A phenylalanine on a β-strand of the target, the bacterial citrate lyase acyl carrier protein, sat at the centre of this site, with a loop and a helix close by. The binder was a 119-residue nanobody, varied by one edit per step, and each variant was ranked against the working design, the best up to that point. All structures and effects on binding described here were computed by a prediction model, and none was measured in a laboratory.

Target sequence: MMSVIDKEENTRKVGQAGTLEPNDVLIRVEPRETGSGVFIDLTSSVKDQYGEAIRRSLLAVVAEQKASDIYITVIDRGAFDCTIRARLLTALTQAGAVGKRRPSAGK

Starting nanobody: EVQLVESGGGLVQPGGSLRLSCAASGFTFSSINMSWVRQAPGKGLEWIGRISTGGSTKYNPSLQSLVTISRDNSKNTLYLQMNSLRAEDTATYYCARESDGVPGIYEYWGQGTTVTVSS

Predicted starting complex, target first:
Amino acid sequence: MMSVIDKEENTRKVGQAGTLEPNDVLIRVEPRETGSGVFIDLTSSVKDQYGEAIRRSLLAVVAEQKASDIYITVIDRGAFDCTIRARLLTALTQAGAVGKRRPSAGK
Amino acid sequence: EVQLVESGGGLVQPGGSLRLSCAASGFTFSSINMSWVRQAPGKGLEWIGRISTGGSTKYNPSLQSLVTISRDNSKNTLYLQMNSLRAEDTATYYCARESDGVPGIYEYWGQGTTVTVSS
């Protein structure tokens, strides 16, 4: 396994974090074709009250991690903001959307 | 409120053609990039392509020869032309709208229109 660290590997795969339990959020991140963009599909038991705040949190993490070309499914059961952010970061990491630090600015 | 309504789906025979429409309201359609995506039964989401406000298109390379995206800003309508349809093109087709101020992120979706390709 040692020589693979010298090569540019793209190990993007499905990432998933969280549960459907009350006060949790289930987030799935699926890599998609280059150039496709980011698609967010939000379902939430509190969508009428907090949907915009949840969206802002999801968008903030996507922007911070410079994620691209992924499909994000979010099923929220009333999770706190910190839980939503943590689950998304975990799912992005599992999907390989965070693992490599490429120069994103100026490229 | 943002609304996207797809139409034009139905049953079509293999080798056939179909044009789908997406009627948009609740936002300035001419100022927003749009995408088409699809989901086959039991499968994940597949990106078809996108069209910019200026009409420039980019397609999923695996579908590029089969599809054409266009827009008519005077009618607030997005179109997807599909040709040479095959059974594997059976799916629900959705249009999606780019989020305000966040390029490349699509969070507004229609309800979808179903295309069934069957002999």

Residues were numbered sequentially along each chain, without an antibody numbering scheme. The phenylalanine, target F39, was surrounded by the binder's S35, V37, L45, W47, A96, Y106 and W109. The binder's CDR3 loop ran alongside the same strand, hydrogen bonding to the backbone of target V38 and I40, and reached R55, L59 and V62 on the target helix.

Step 1, Y106E in CDR3, ranked far worse than the start. The tyrosine had rested against target F39 while its backbone paired with that of target V38 and I40. With glutamate, the nanobody could not be placed with confidence. Glutamate has the same backbone groups, so the likely cause was the exchange of an aromatic ring for a charge beside a nonpolar surface.

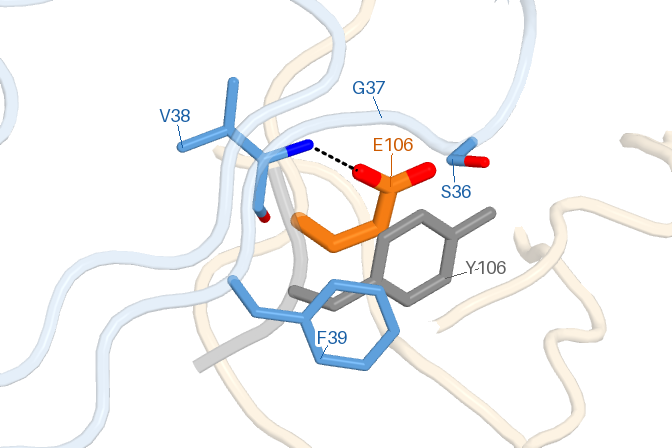
Y106E beside target S36, G37, V38 and F39, with the old side chain in gray, the new one in orange and target residues in blue. These views use one predicted model apiece and draw its polar contacts as dashes; the text counts only contacts that most of the models share.

In step 2, the neighbouring edit I105Y brought a large predicted loss. Isoleucine had fitted among target V38, I40, L59 and V62, a hydrophobic patch between strand and helix, and the tyrosine variant had no reliable pose. A long, rigid ring was probably more than this space could hold.

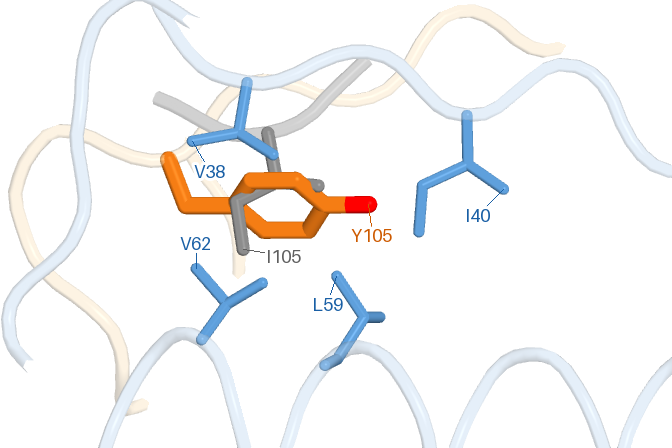
I105Y among target V38, I40, L59 and V62.

Step 3 made S35T in CDR1, which was far inferior by the score. The binder's serine had touched target F39, and with threonine the arrangement of the complex became uncertain. Threonine adds only a methyl group, so the result suggested very little room at this position.

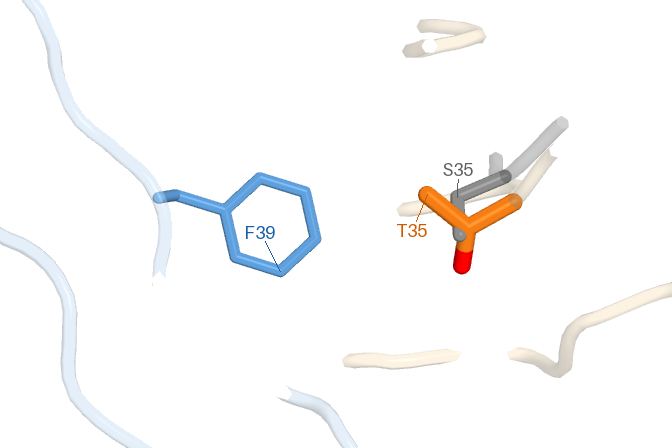
The binder's S35T next to target F39.

S35D, in step 4, was predicted to weaken binding greatly. The serine's contact with target F39 gave way to a model with no dependable placement. Aspartate is larger and charged, and shielding a carboxylate from water against a phenyl ring would plausibly be costly. The start remained the working design.

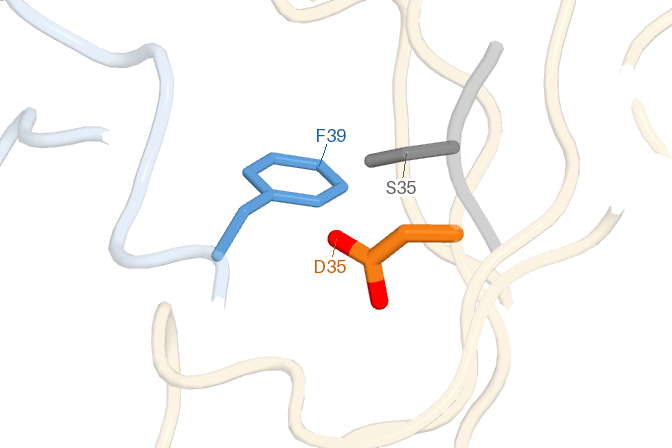
The binder's S35D next to target F39.

Step 5, G104N in CDR3, ranked better. Glycine had offered only a main-chain hydrogen bond to the backbone of target V38. Asparagine kept that bond and also lay against target G37, where the lack of a side chain leaves the backbone accessible. Further along the binder, E107 gained a backbone hydrogen bond to target R55, and Y108 came into contact with the same arginine. The benefit may therefore have come partly from how the whole loop settled. G104N was carried forward.

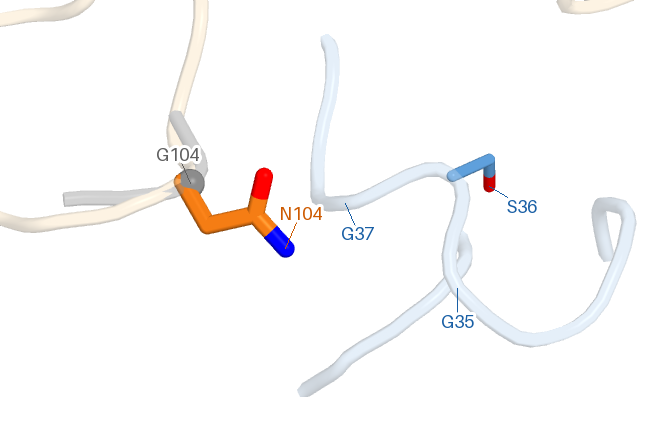
G104N beside the target loop residues G35, S36 and G37.

With E107T, step 6 gave a predicted gain. This CDR3 glutamate had formed a salt bridge with target R55 at the start, but in the working design it simply leaned on target R55 and L59 and made the backbone hydrogen bond to R55. Threonine preserved that bond and sat against target I40 and R55. A compact, uncharged side chain seemed to suit this partly nonpolar spot, even with an arginine next to it. E107T joined G104N in the working design.

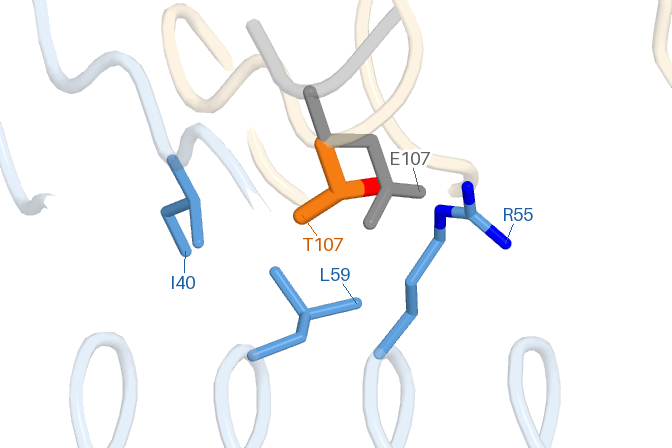
E107T with target I40, R55 and L59.

Step 7 introduced S35F and ranked far worse. Where serine had met target F39, a second phenyl ring might in principle have stacked, but no trustworthy pose emerged. Threonine, aspartate and phenylalanine differ widely in chemistry and are all larger than serine, so crowding was the simplest shared explanation.

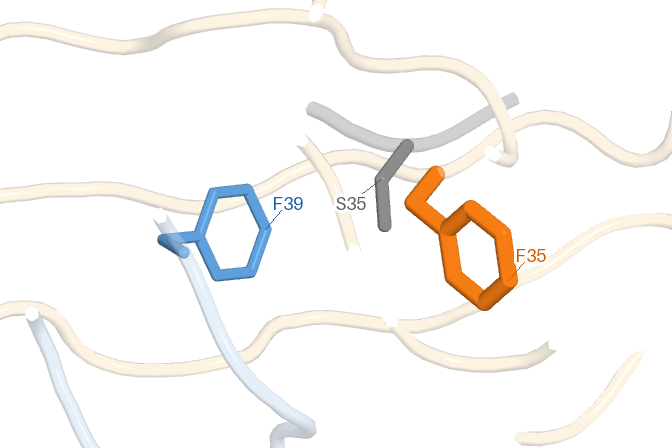
The binder's S35F next to target F39.

The edit in step 8, N104K, was expected to hurt binding severely. Lysine retained the backbone pairing with target V38 but gave up asparagine's contact with target G37. A long, flexible, charged chain was apparently a poor substitute for a short amide against this loop.

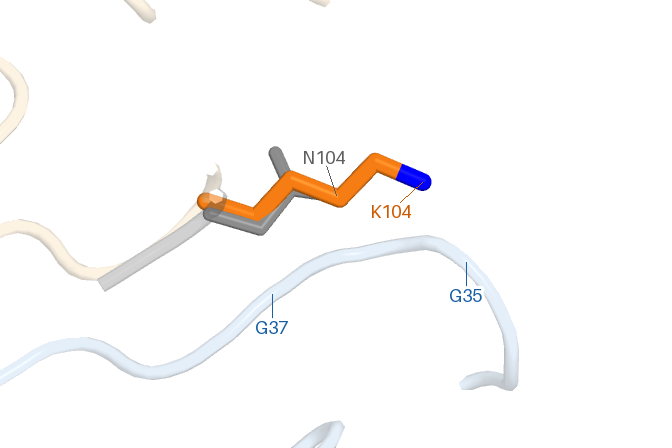
N104K near target G35 and G37.

Step 9, S99L in CDR3, produced a large predicted loss. Serine had touched target L59, and leucine did too. Pairing two leucines looked chemically reasonable, and the contacts did not explain the result.

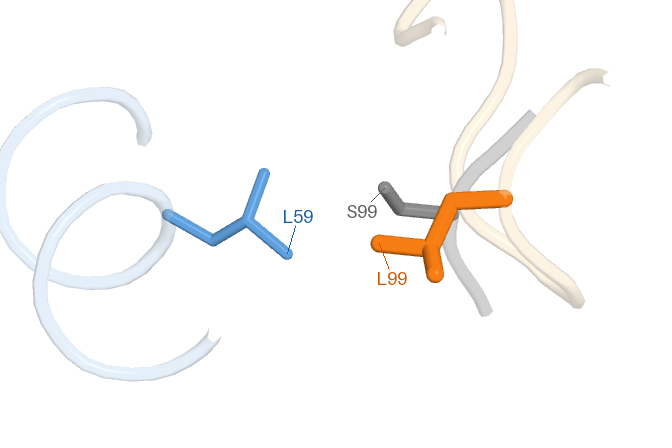
S99L beside target L59.

In step 10, Y108D was inferior by the score. This CDR3 tyrosine had hydrogen bonded to target E52 and lain across E52 and R55 on the helix. Aspartate only grazed target R55, and elsewhere the binder's S35 lost contact with target F39. The shorter side chain probably could not replace the ring's reach and surface, and its charge may have been unwelcome near the target's glutamate.

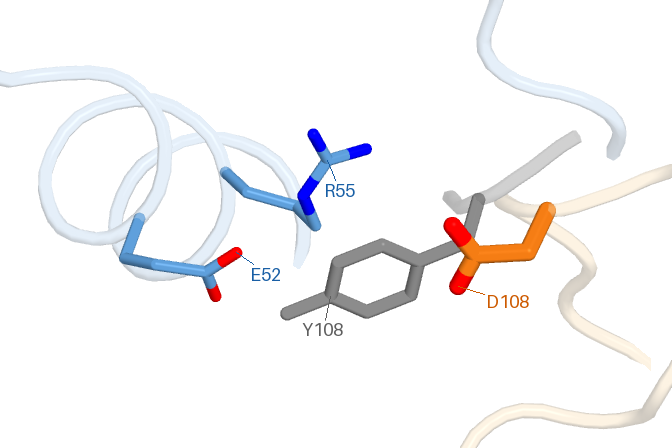
Y108D with target E52 and R55.

N104S, made in step 11, ranked far worse. Serine held the main-chain bond to target V38 but no longer touched target G37. Since serine is small and neutral, bulk and charge could not be the whole story at this position. What it shared with lysine was the missing contact with the target loop.

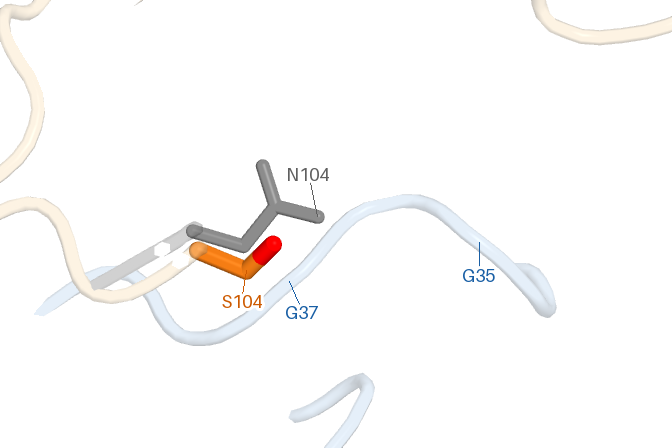
N104S near target G35 and G37.

Step 12, I105V, was predicted to strengthen binding. Isoleucine had by then been nestling against target V38, L59 and V62, and valine kept those contacts with one carbon fewer. The binder's V102 also reached target A63. The smaller branched side chain may have let CDR3 lie closer to the helix while still covering the hydrophobic patch. The working design now held G104N+I105V+E107T.

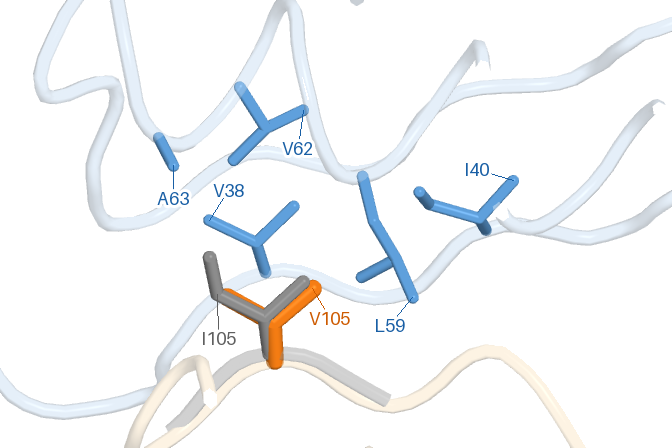
I105V among target V38, I40, L59, V62 and A63.

In step 13, N104Y came out far inferior by the score. Asparagine had contacted target G37 and paired with the backbone of target V38, whereas the tyrosine variant could not be positioned reliably. The ring may have been too bulky to lie against the loop as the amide had.

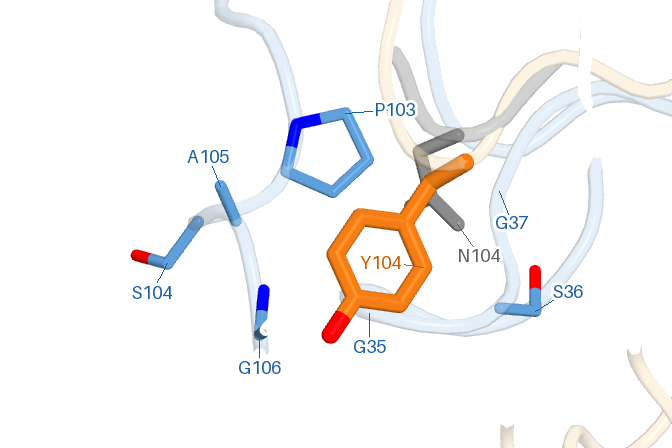
The binder's N104Y with target G35, S36 and G37 and the target stretch from P103 to G106.

Step 14 brought S99F, which was expected to hurt binding greatly. Serine had met only target L59, while phenylalanine spread over target R55, R56 and L59. Elsewhere, however, binder V102 parted from target A63, binder V105 from target V62, and binder W109 stopped resting on target I40. Extra bulk at position 99 may have disturbed the seating of CDR3. That would also fit the leucine result, although only phenylalanine showed such losses.

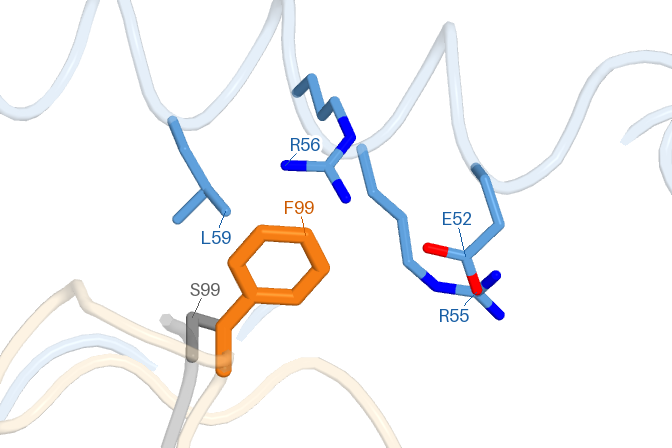
S99F beside target E52, R55, R56 and L59.

A large predicted loss followed V105W in step 15. Valine had fitted against target V38, L59 and V62, and tryptophan left the binding mode unresolved. Taken with the tyrosine variant, this suggested that the patch needed a side chain of the proper size as well as a hydrophobic one.

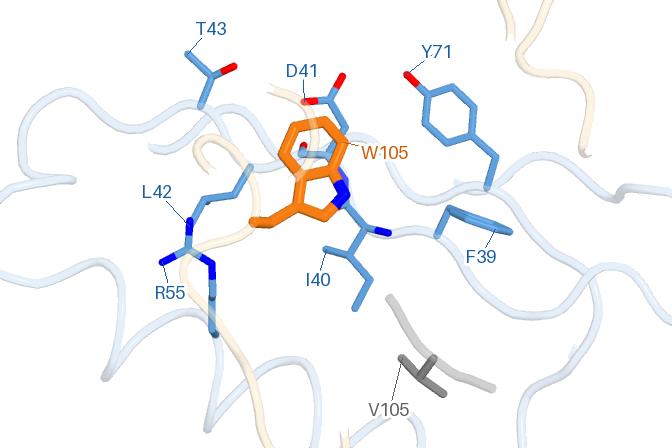
V105W, with the variant laid onto the earlier design's pose, near target F39, I40, D41, L42, T43, R55 and Y71.

Step 16 repeated N104S, now with valine at position 105, and it ranked worse. Serine again kept the backbone bond to target V38 and lost the contact with target G37, while the binder's W47 newly touched target E33. The penalty was smaller than in step 11, but the predictions preferred asparagine in both backgrounds.

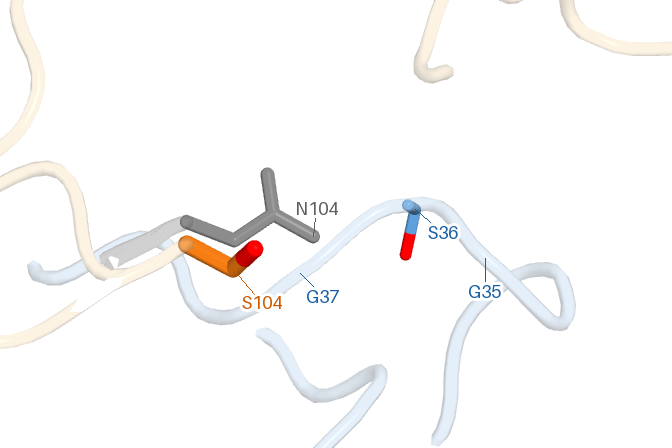
N104S beside target G35, S36 and G37.

The best design overall carried G104N+I105V+E107T. It ranked far better than the start, and its interface was predicted with confidence.

Final nanobody: EVQLVESGGGLVQPGGSLRLSCAASGFTFSSINMSWVRQAPGKGLEWIGRISTGGSTKYNPSLQSLVTISRDNSKNTLYLQMNSLRAEDTATYYCARESDGVPNVYTYWGQGTTVTVSS

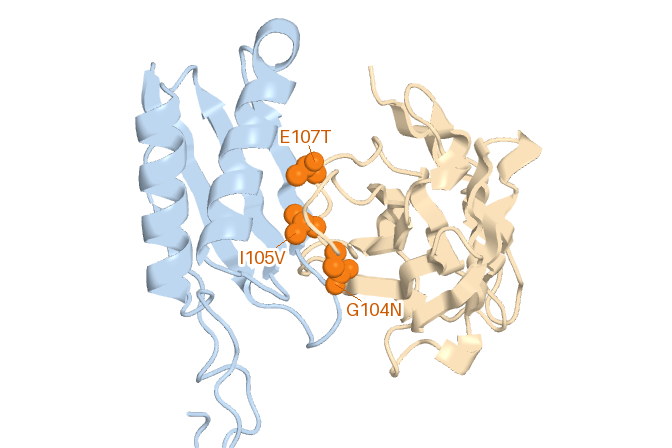
The whole final complex, with the target in pale blue, the binder in pale orange and the side chains that differ from the start as orange spheres.

Against this target, the predictions favored a close fit around F39, with a small serine at binder position 35 and an aromatic tyrosine at 106. The binder's V37, L45, W47 and A96 completed that enclosure, its R50 and N60 hydrogen bonded to the target loop, and its W109 met target I40 and Y71. Those positions were never varied, so their preferences remained untested.

Along CDR3, the predictions favored backbone pairing with target V38 and I40, supported by side chains of well-matched size. These were asparagine at 104 against target G37, valine at 105 in the patch between strand and helix, threonine at 107 beside target I40 and R55, tyrosine at 108 across target E52 and R55, and serine at 99 next to target L59. They disfavored larger residues at binder positions 35 and 99, aromatic rings at 105, acidic side chains at 106 and 108, and every alternative to asparagine tried at 104.